Q: The target is a CopG family ribbon-helix-helix protein from Aeromonas.

Target sequence: MKLSTKQIRLHKLAILLCDGAEVKSERIMAELECSAPTFTRTLREFKEEYGAEVAYKKASQSYVLINKGVIISQDIEQMKQRLLENKKENNNVVNIAKPQKKSISVSIDFKLSKQLNKVAMELNATRSEIIEVLIRNFGSKEQLSKIFEDAA

Starting nanobody, numbered sequentially along its chain: QVQLVESGGGLVQAGGSLRLSCAASGFTGSIMVFHWYRQAPGKEREWVAAINVSDGSTHYADSVKGRFTISRDNAKNTVYLQMNSLKPEDTAVYYCNVIEKVGPEEYEDYWGQGTQVTVSS

Backbone model:
């Protein structure tokens, strides 16, 4: 069974807290691989999901489980197994990601903007495609360094 | 005036037993959890055992499972640590720690002064 990101964090948090030791905030965020706001949400969800009560110790910046709510020992073992199985499935899955695109904003000379639009129209391409072609073919540090030197 | 008084430490030969006590008094709120910690020379303080007041559940560090037993006396707010099959690596100052609930989602914790346990080979 594949776990959601939320389920992964809840399982990790339950495992960390349910052995009874105090656990530092830094360690929890490191193990959950999350930010402080995400940890705060996960802790709220943990309390709500399981009816658990968790104490914060300010001096040591640590959390201690006060009440397990509905969690029992078998649940912890199941959570450990689910995390292990989820890790194996992720290692075997080939992720086919779409090419990433990033929007950027630049200011260029008005005449060059008009030339870019004209060339894109003539080639039946987008402005982005023209810029990408130019970068692929002429965008190396070596090529650009020579151009800047010659322009001097 | 919260007070935690540990007792029962001492010198014992490897394989022997000791029973530590921690008597808790002066609390105005509800005691929620009793902990035992220990600190060996030159090392960080480490958690040893816990007992939750709400359900009586007990928890142990892997290094002491099967050898140590935490228990409490509800009437006296006293927690015990029965330490059996002691090893030289159990040598440390043992500390009692108590978590008190002082309000909605408000907790304070308190430490005892510690009691020395020395296990000779």
């Amino acid at each position: 069974m594949k776990l959601s990101t939320k389920q992964i964090r809840l399982h990790k948090l339950a495992i960390l807290l349910c052995d009874g030791a105090e656990v530092k905030s830094e360690r929890i965020m490191a193990e959950l691989e999350c930010s402080a706001p995400t940890f705060t949400r996960t802790l709220r969800e943990f309390k709500e999901e399981y009816g658990a009560e968790v104490a914060y110790k300010k001096a040591s910046q640590s959390y201690v489980l006060i009440n397990k709510g509905v969690i029992i020992s078998q649940d912890i073992e199941q959570m450990k197994q689910r995390l292990l199985e989820n890790k194996k499935e992720n290692n075997n899955v080939v992720n086919i990601a779409k090419p990433q695109k990033k929007s950027i904003s630049v200011s260029i000379d008005f005449k060059l903007s008009k030339q870019l639009n004209k060339v894109a129209m003539e080639l039946n391409a987008t402005r982005s495609e023209i810029i990408e072609v130019l970068i692929r073919n002429f965008g190396s540090k070596e090529q650009l360094s020579k151009i800047f030197e010659d322009a001097a | 005036q919260v007070q935690l008084v540990e007792s029962g430490g001492g010198l014992v030969q490897a394989g022997g037993s000791l029973r530590l006590s921690c008597a808790a008094s002066g609390f105005t709120g509800s005691i929620m959890v009793f902990h035992w910690y220990r600190q060996a020379p030159g090392k960080e303080r480490e958690w040893v055992a816990a007992i939750n007041v709400s359900d009586g559940s007990t928890h142990y560090a892997d290094s002491v499972k099967g050898r140590f037993t935490i228990s409490r006396d509800n009437a006296k707010n006293t927690v015990y640590l029965q330490m059996n099959s002691l090893k030289p690596e159990d040598t440390a100052v043992y500390y009692c720690n108590v978590i008190e609930k002082v309000g909605p989602e408000e907790y304070e914790d308190y430490w005892g002064q510690g009691t020395q346990v020395t296990v000779s080979s």

A: All structures and effects on binding discussed here are inferred by computation, not observed in experiments.

Q: What happens with S54D and K101L in the nanobody?

A: The pair is predicted to weaken binding greatly. In the starting design, Ser54 in CDR2 only grazes the target's Ile66 and Asn67, while Lys101 in CDR3 forms a salt bridge with target Glu53. Leucine cannot make that bridge, but the variant has no reliable pose, so neither substitution can be singled out. The starting design remains the current lead.

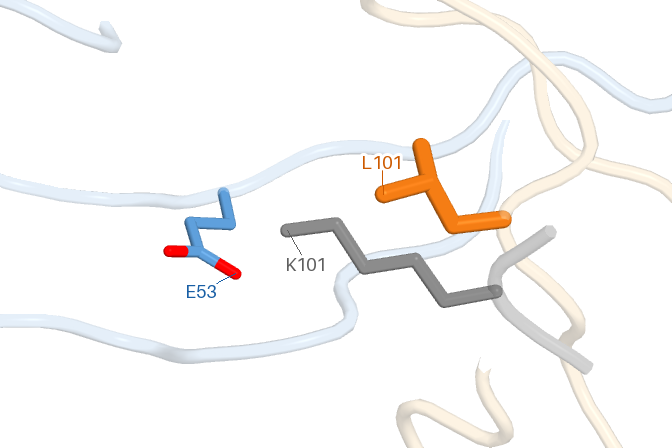
K101L is shown near target Glu53, with the old side chain gray, the new one orange and the target's residues blue. Only one of the repeated predictions is pictured each time, with dashes for its possible hydrogen bonds; the text counts only contacts that most of the models share.

Q: How about H59T, E105Y and Y107I?

A: Predicted affinity is far lower. The binder's His59 rests against target Asp19 and Gly20, and its Glu105 pairs with target Lys47. Its Tyr107 hydrogen-bonds to target Glu53 and packs against Glu53, Ala55 and Ile66. Removing two rings and a charge together may cost too much, though there is no dependable model of the new contacts.

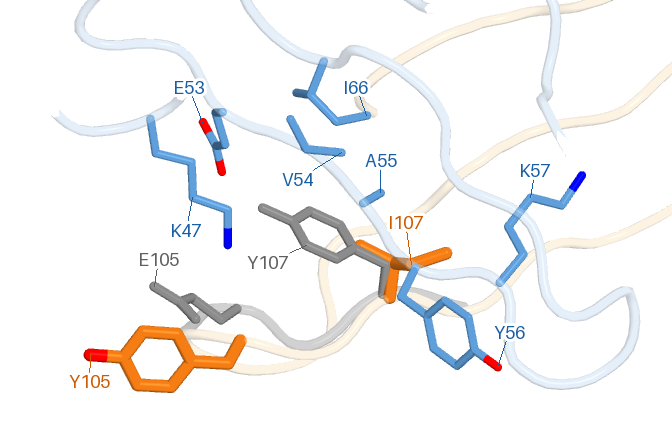
Y107I and E105Y are laid onto the earlier pose, near target Lys47, Glu53, Ala55 and Ile66.

Q: And H59Y alone?

A: It is predicted to strengthen binding greatly, and this design becomes the current lead. Tyr59 in CDR2 keeps histidine's contacts with target Asp19 and Gly20 and also reaches Cys18. The larger ring probably covers this patch more fully. Elsewhere, the binder's Ser54 gains a hydrogen bond to target Asn67, while its Tyr107 loses contact with target Ile66.

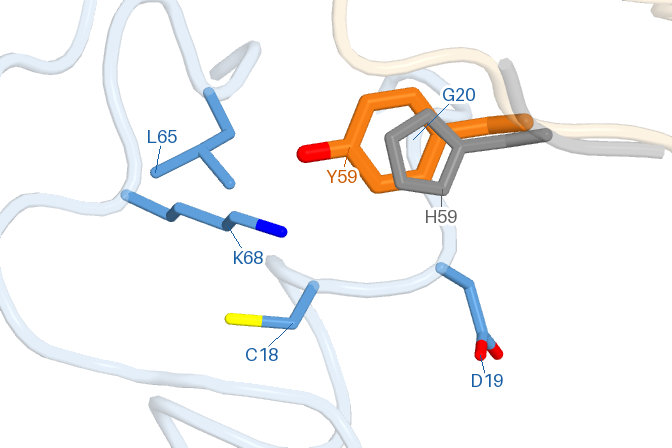
H59Y is shown beside target Cys18, Asp19 and Gly20.

Q: What do Y59F, K101L and Y107N do to that design?

A: They are predicted to be very harmful. Phenylalanine keeps the ring that lay against target Cys18, Asp19 and Gly20, but leucine removes the charge facing target Glu53, and asparagine replaces the ring covering Glu53 and Ala55. No trustworthy pose emerges to show which loss matters most.

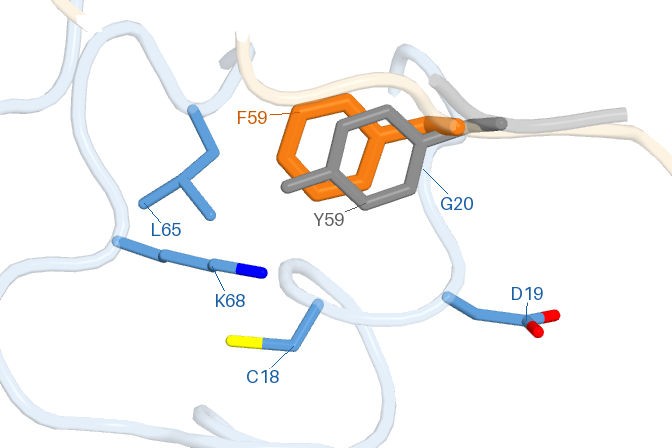
Y59F appears with target Cys18, Asp19 and Gly20.

Q: What about I99P in CDR3?

A: That design is far inferior by the score. The binder's Ile99 nestles against target Lys57, Val64 and Ile66. Proline has less reach, restricts the backbone and lacks an amide hydrogen, so it may both remove packing and distort CDR3. Its own contacts cannot be placed with confidence.

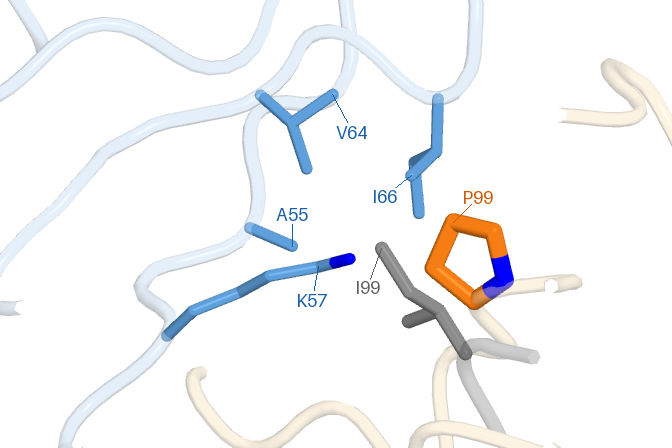
I99P is shown among target Ala55, Lys57, Val64 and Ile66.

Q: How do S54E, Y107S and D109T fare?

A: Predicted affinity falls sharply. In the current lead, Ser54 hydrogen-bonds to target Asn67, Tyr107 engages target Glu53 and Ala55, and Asp109 forms a salt bridge with target Lys57. The small, neutral CDR3 replacements offer neither ring nor charge, which could explain why no convincing pose is found.

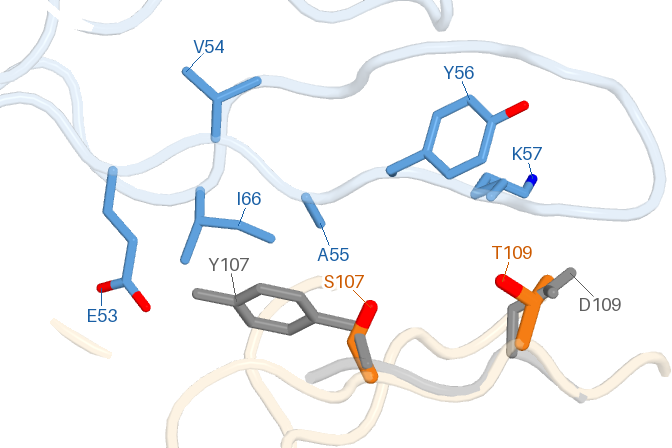
Y107S and D109T are overlaid on the earlier pose, near target Glu53, Ala55 and Lys57.

Q: What comes of N52L and S57D in CDR2?

A: They are predicted to be helpful, and both join Tyr59 in the current lead. Leu52 trades asparagine's hydrogen bond to the backbone of target Ile66 for packing against Leu65. Asp57 forms a salt bridge with target Lys68, which serine hardly reached. The binder's Asp55 and Tyr59 now bond to that lysine too, and Tyr107 regains target Ile66, although Ser54 loses its bond to target Asn67. Both charge pairing and nonpolar contact plausibly contribute.

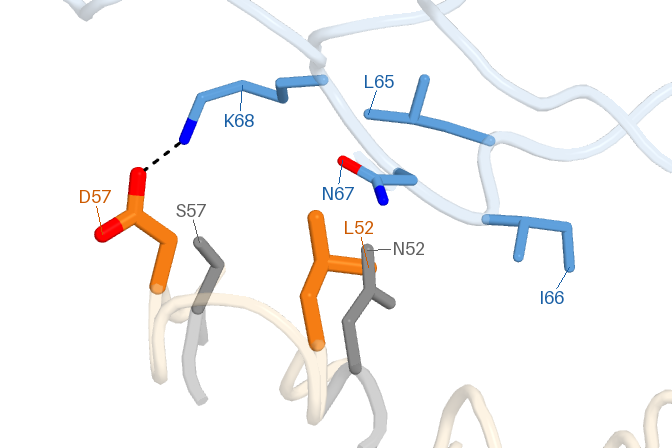
N52L and S57D are shown along target Leu65, Ile66, Asn67 and Lys68.

Q: And M32Q in CDR1?

A: It is predicted to be harmless but no help, so Met32 stays. Glutamine leans on target Ile66 as methionine does, suggesting that a flexible side chain of similar length suffices. Elsewhere, the binder picks up packing on target Ile66 and Asn67 and loses it on Cys18.

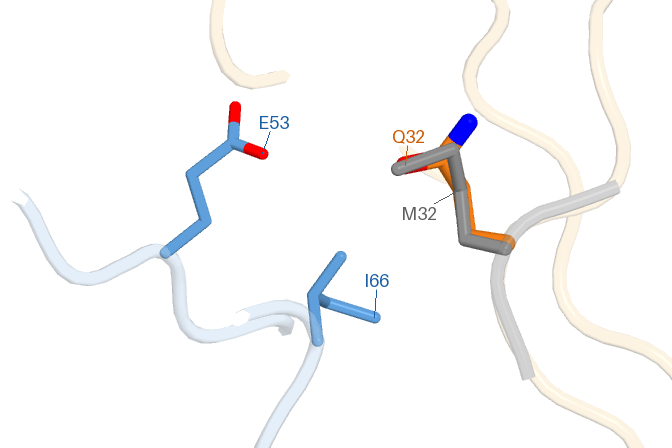
M32Q appears next to target Glu53 and Ile66.

Q: What is the effect of A50Q with Y107N?

A: Predicted affinity is lower, and neither is kept. In CDR2, Ala50 only brushes target Gly20, whereas Gln50 packs against it and hydrogen-bonds to its backbone. Asn107 retains contact with target Ala55 but gives up tyrosine's contacts with Glu53 and Ile66. The binder also loses packing on target Cys18 and Leu65. The added contacts apparently do not repay these losses.

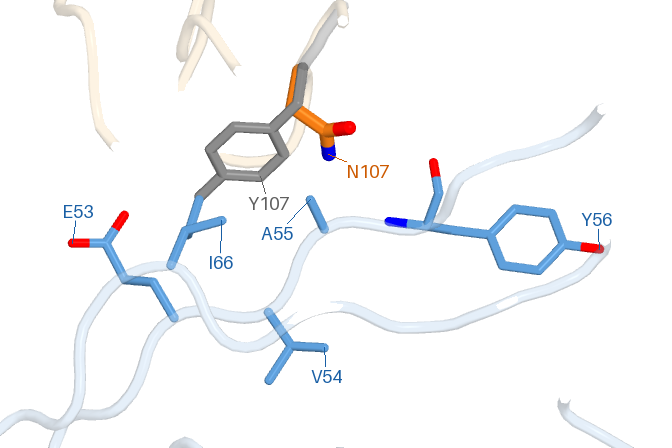
Y107N is shown with target Glu53, Ala55 and Ile66.

Q: How about D55E, Y59E and K101S?

A: Together they are predicted to weaken binding severely. Glu59 forms a salt bridge with target Lys68, but binder positions 55 and 57 lose theirs, and tyrosine's contact with target Cys18 disappears. Ser101 has no stable partner in place of target Glu53. Crowding acidic groups around one lysine may be unfavorable, though that effect is not isolated.

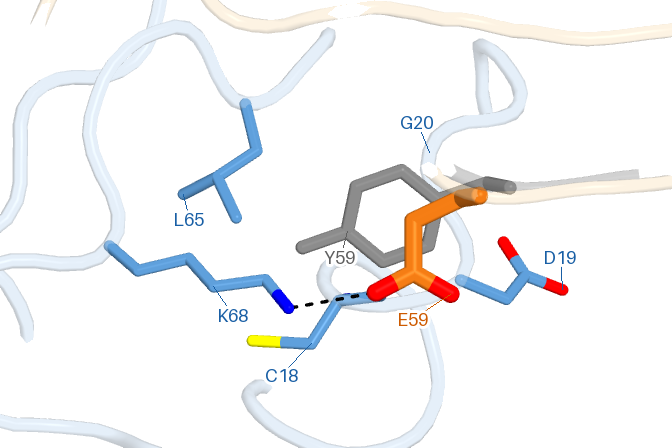
Y59E is drawn near target Cys18, Asp19, Gly20 and Lys68.

Q: What happens with M32L and L52E?

A: This design is inferior by the score. Leu32 keeps methionine's contact with target Ile66. Glu52 leaves target Leu65, lies against Ile66 and Asn67, and hydrogen-bonds to the backbone of Lys68. Meanwhile, the binder's Asp55 and Tyr59 lose their bonds to that lysine, and Tyr37 loses its bond to target Glu22. Another negative charge may unsettle an already acidic CDR2.

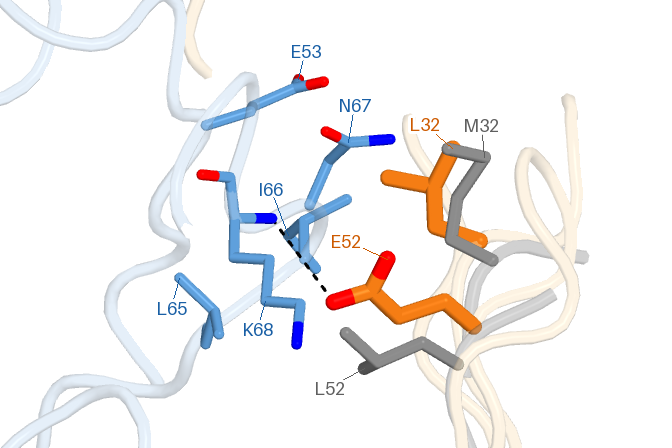
L52E and M32L appear beside target Leu65, Ile66, Asn67 and Lys68.

Q: And Y107D by itself?

A: It is predicted to be highly harmful. Tyr107 bonds to target Glu53 and covers Ala55 and Ile66, whereas Asp107 ends up against target Asp19 in a shifted pose. The binder's Tyr59 and Ile99 lose contacts as well. A short, charged side chain probably suits the nonpolar patch poorly and may be repelled by target Glu53.

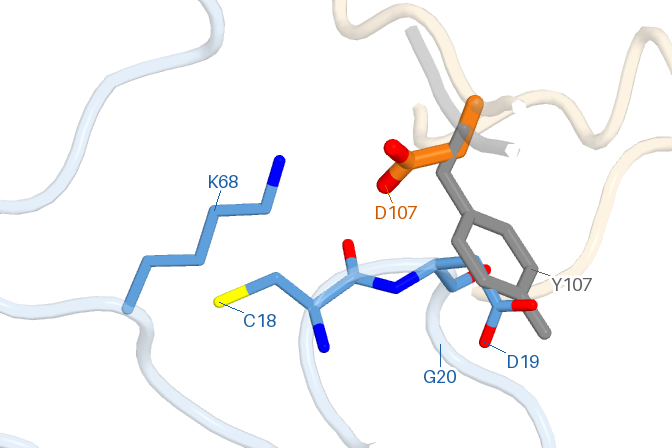
Y107D is shown with the old binder laid onto the new pose, near target Cys18, Asp19, Gly20 and Lys68.

Q: What do V33A, S54I and D55G do?

A: Predicted affinity is higher, and all three enter the current lead. Ile54 packs against target Asn67, which serine only skimmed. Ala33 in CDR1 largely withdraws from target Ile66, and Gly55 gives up a salt bridge to target Lys68. However, the binder's Leu52 gains packing on that isoleucine, and its Asp57 on that lysine. Smaller neighbors may let CDR2 settle differently, but the mixed gains and losses do not fully explain the result.

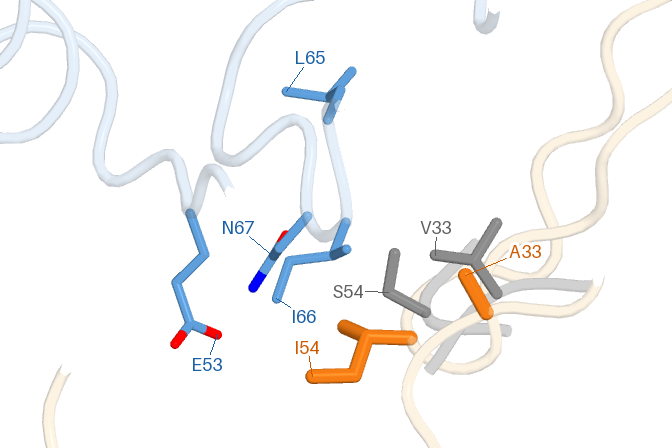
S54I and V33A are shown around target Leu65, Ile66 and Asn67.

Q: How do I99L and Y107F compare?

A: Predicted affinity is about the same, so the current lead stands. Leu99 sits more loosely against target Ile66 than isoleucine does. Phe107 still covers target Ala55 and Ile66 but cannot hydrogen-bond to Glu53, and the binder's Lys101 also loses its bridge to that glutamate. This suggests that the ring at 107 matters more than these polar links.

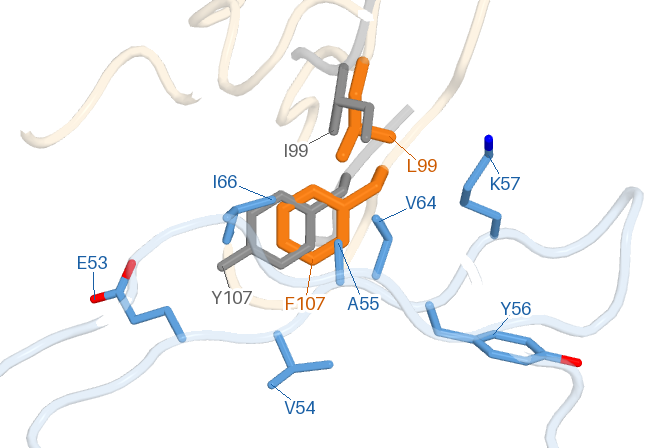
Y107F and I99L appear with target Glu53, Ala55, Val64 and Ile66.

Q: What about I54Q, Y59N and Y107V?

A: By the score, the design is far inferior. Gln54 adds a hydrogen bond to target Asn67, but Asn59 keeps only target Asp19 from tyrosine's patch. Val107 contacts target Ala55, Lys57 and the backbone of Tyr56, while both it and the binder's Ile99 lose target Ile66. Removing both aromatic rings likely outweighs the new contacts.

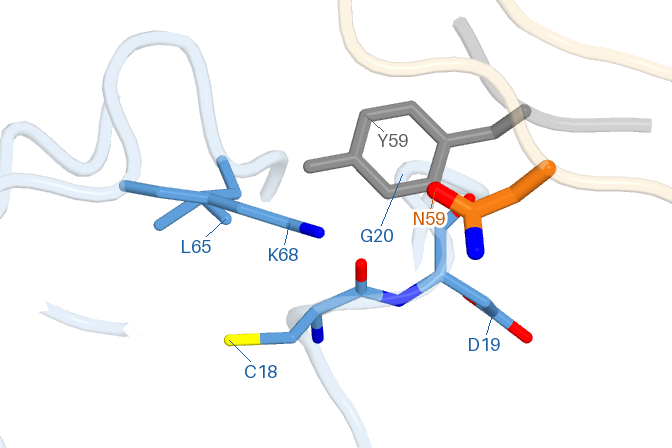
Y59N is drawn beside target Cys18, Asp19 and Gly20.

Q: And L52S, I54S and G55D?

A: They are predicted to be roughly neutral and are not carried forward. Ser52 hydrogen-bonds to the backbone of target Ile66, and Ser54 to target Asn67, replacing the packing of leucine and isoleucine. Asp55 makes only glancing contact where glycine had no steady partner. Hydrogen bonds seem able to stand in for nonpolar contact along this target strand.

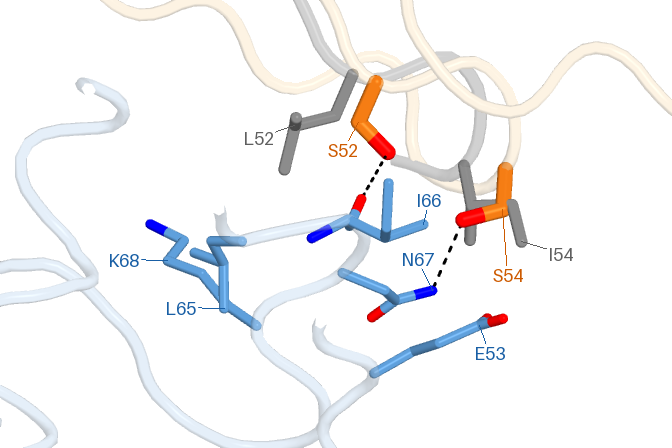
L52S and I54S are shown along target Leu65, Ile66 and Asn67.

Q: What follows from N97L, E105P and D109S in CDR3?

A: They are predicted to weaken binding greatly. In the current lead, Asn97 and Asp109 bond to target Lys57, and Glu105 pairs with target Lys47. The variant adopts a different pose, with Leu97 against target Glu48, Ser109 scarcely touching it, and Pro105 against target Asp75, Gln78, Met79 and Arg82. The lost lysine partners may help orient the nanobody, though proline could also reshape the loop.

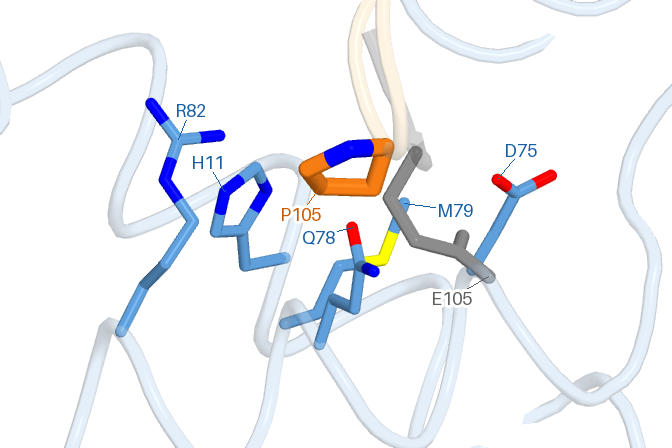
E105P is shown with the old binder laid onto the new pose, near target Asp75, Gln78, Met79 and Arg82.

Q: Which design is best overall?

A: The one carrying V33A, N52L, S54I, D55G, S57D and H59Y. Its predicted affinity is far higher than the starting design's, and its interface is modelled with confidence.

Its sequence: QVQLVESGGGLVQAGGSLRLSCAASGFTGSIMAFHWYRQAPGKEREWVAAILVIGGDTYYADSVKGRFTISRDNAKNTVYLQMNSLKPEDTAVYYCNVIEKVGPEEYEDYWGQGTQVTVSS

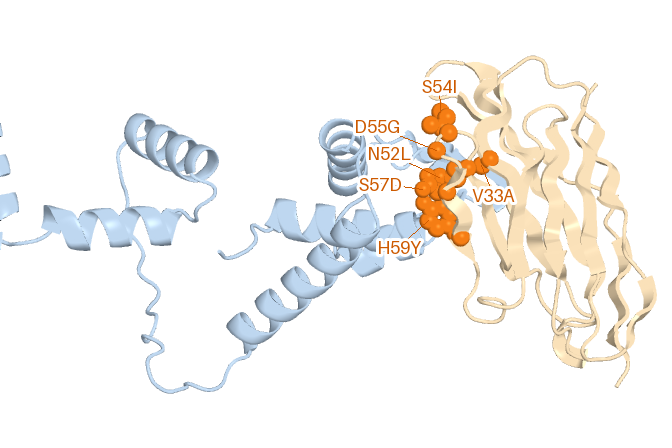
The whole final complex is shown with the target pale blue, the binder pale orange and the side chains that differ from the start as orange spheres.

Q: What does this target want from a binder?

A: The predictions favor aromatic rings at two binder positions: tyrosine at 59, over target Cys18, Asp19 and Gly20, and tyrosine or phenylalanine at 107, over target Ala55 and Ile66. The binder's Met32, Leu52 and Ile99 also surround that isoleucine, while framework Trp47 covers target Gly20 and Ala21, and framework Tyr37 bonds to target Glu22 and Lys57.

They also favor partners for the target's lysines: Asp57 for Lys68, Glu105 for Lys47, and Asn97 and Asp109 for Lys57, although that evidence comes from combined substitutions. Binder position 32 accepts glutamine, and positions 52 and 54 can offer either nonpolar packing or serine hydrogen bonds.

The predictions argue against proline at 99, aspartate at 107, and combinations that strip away either ring, crowd more acidic groups around target Lys68 or remove CDR3's lysine partners.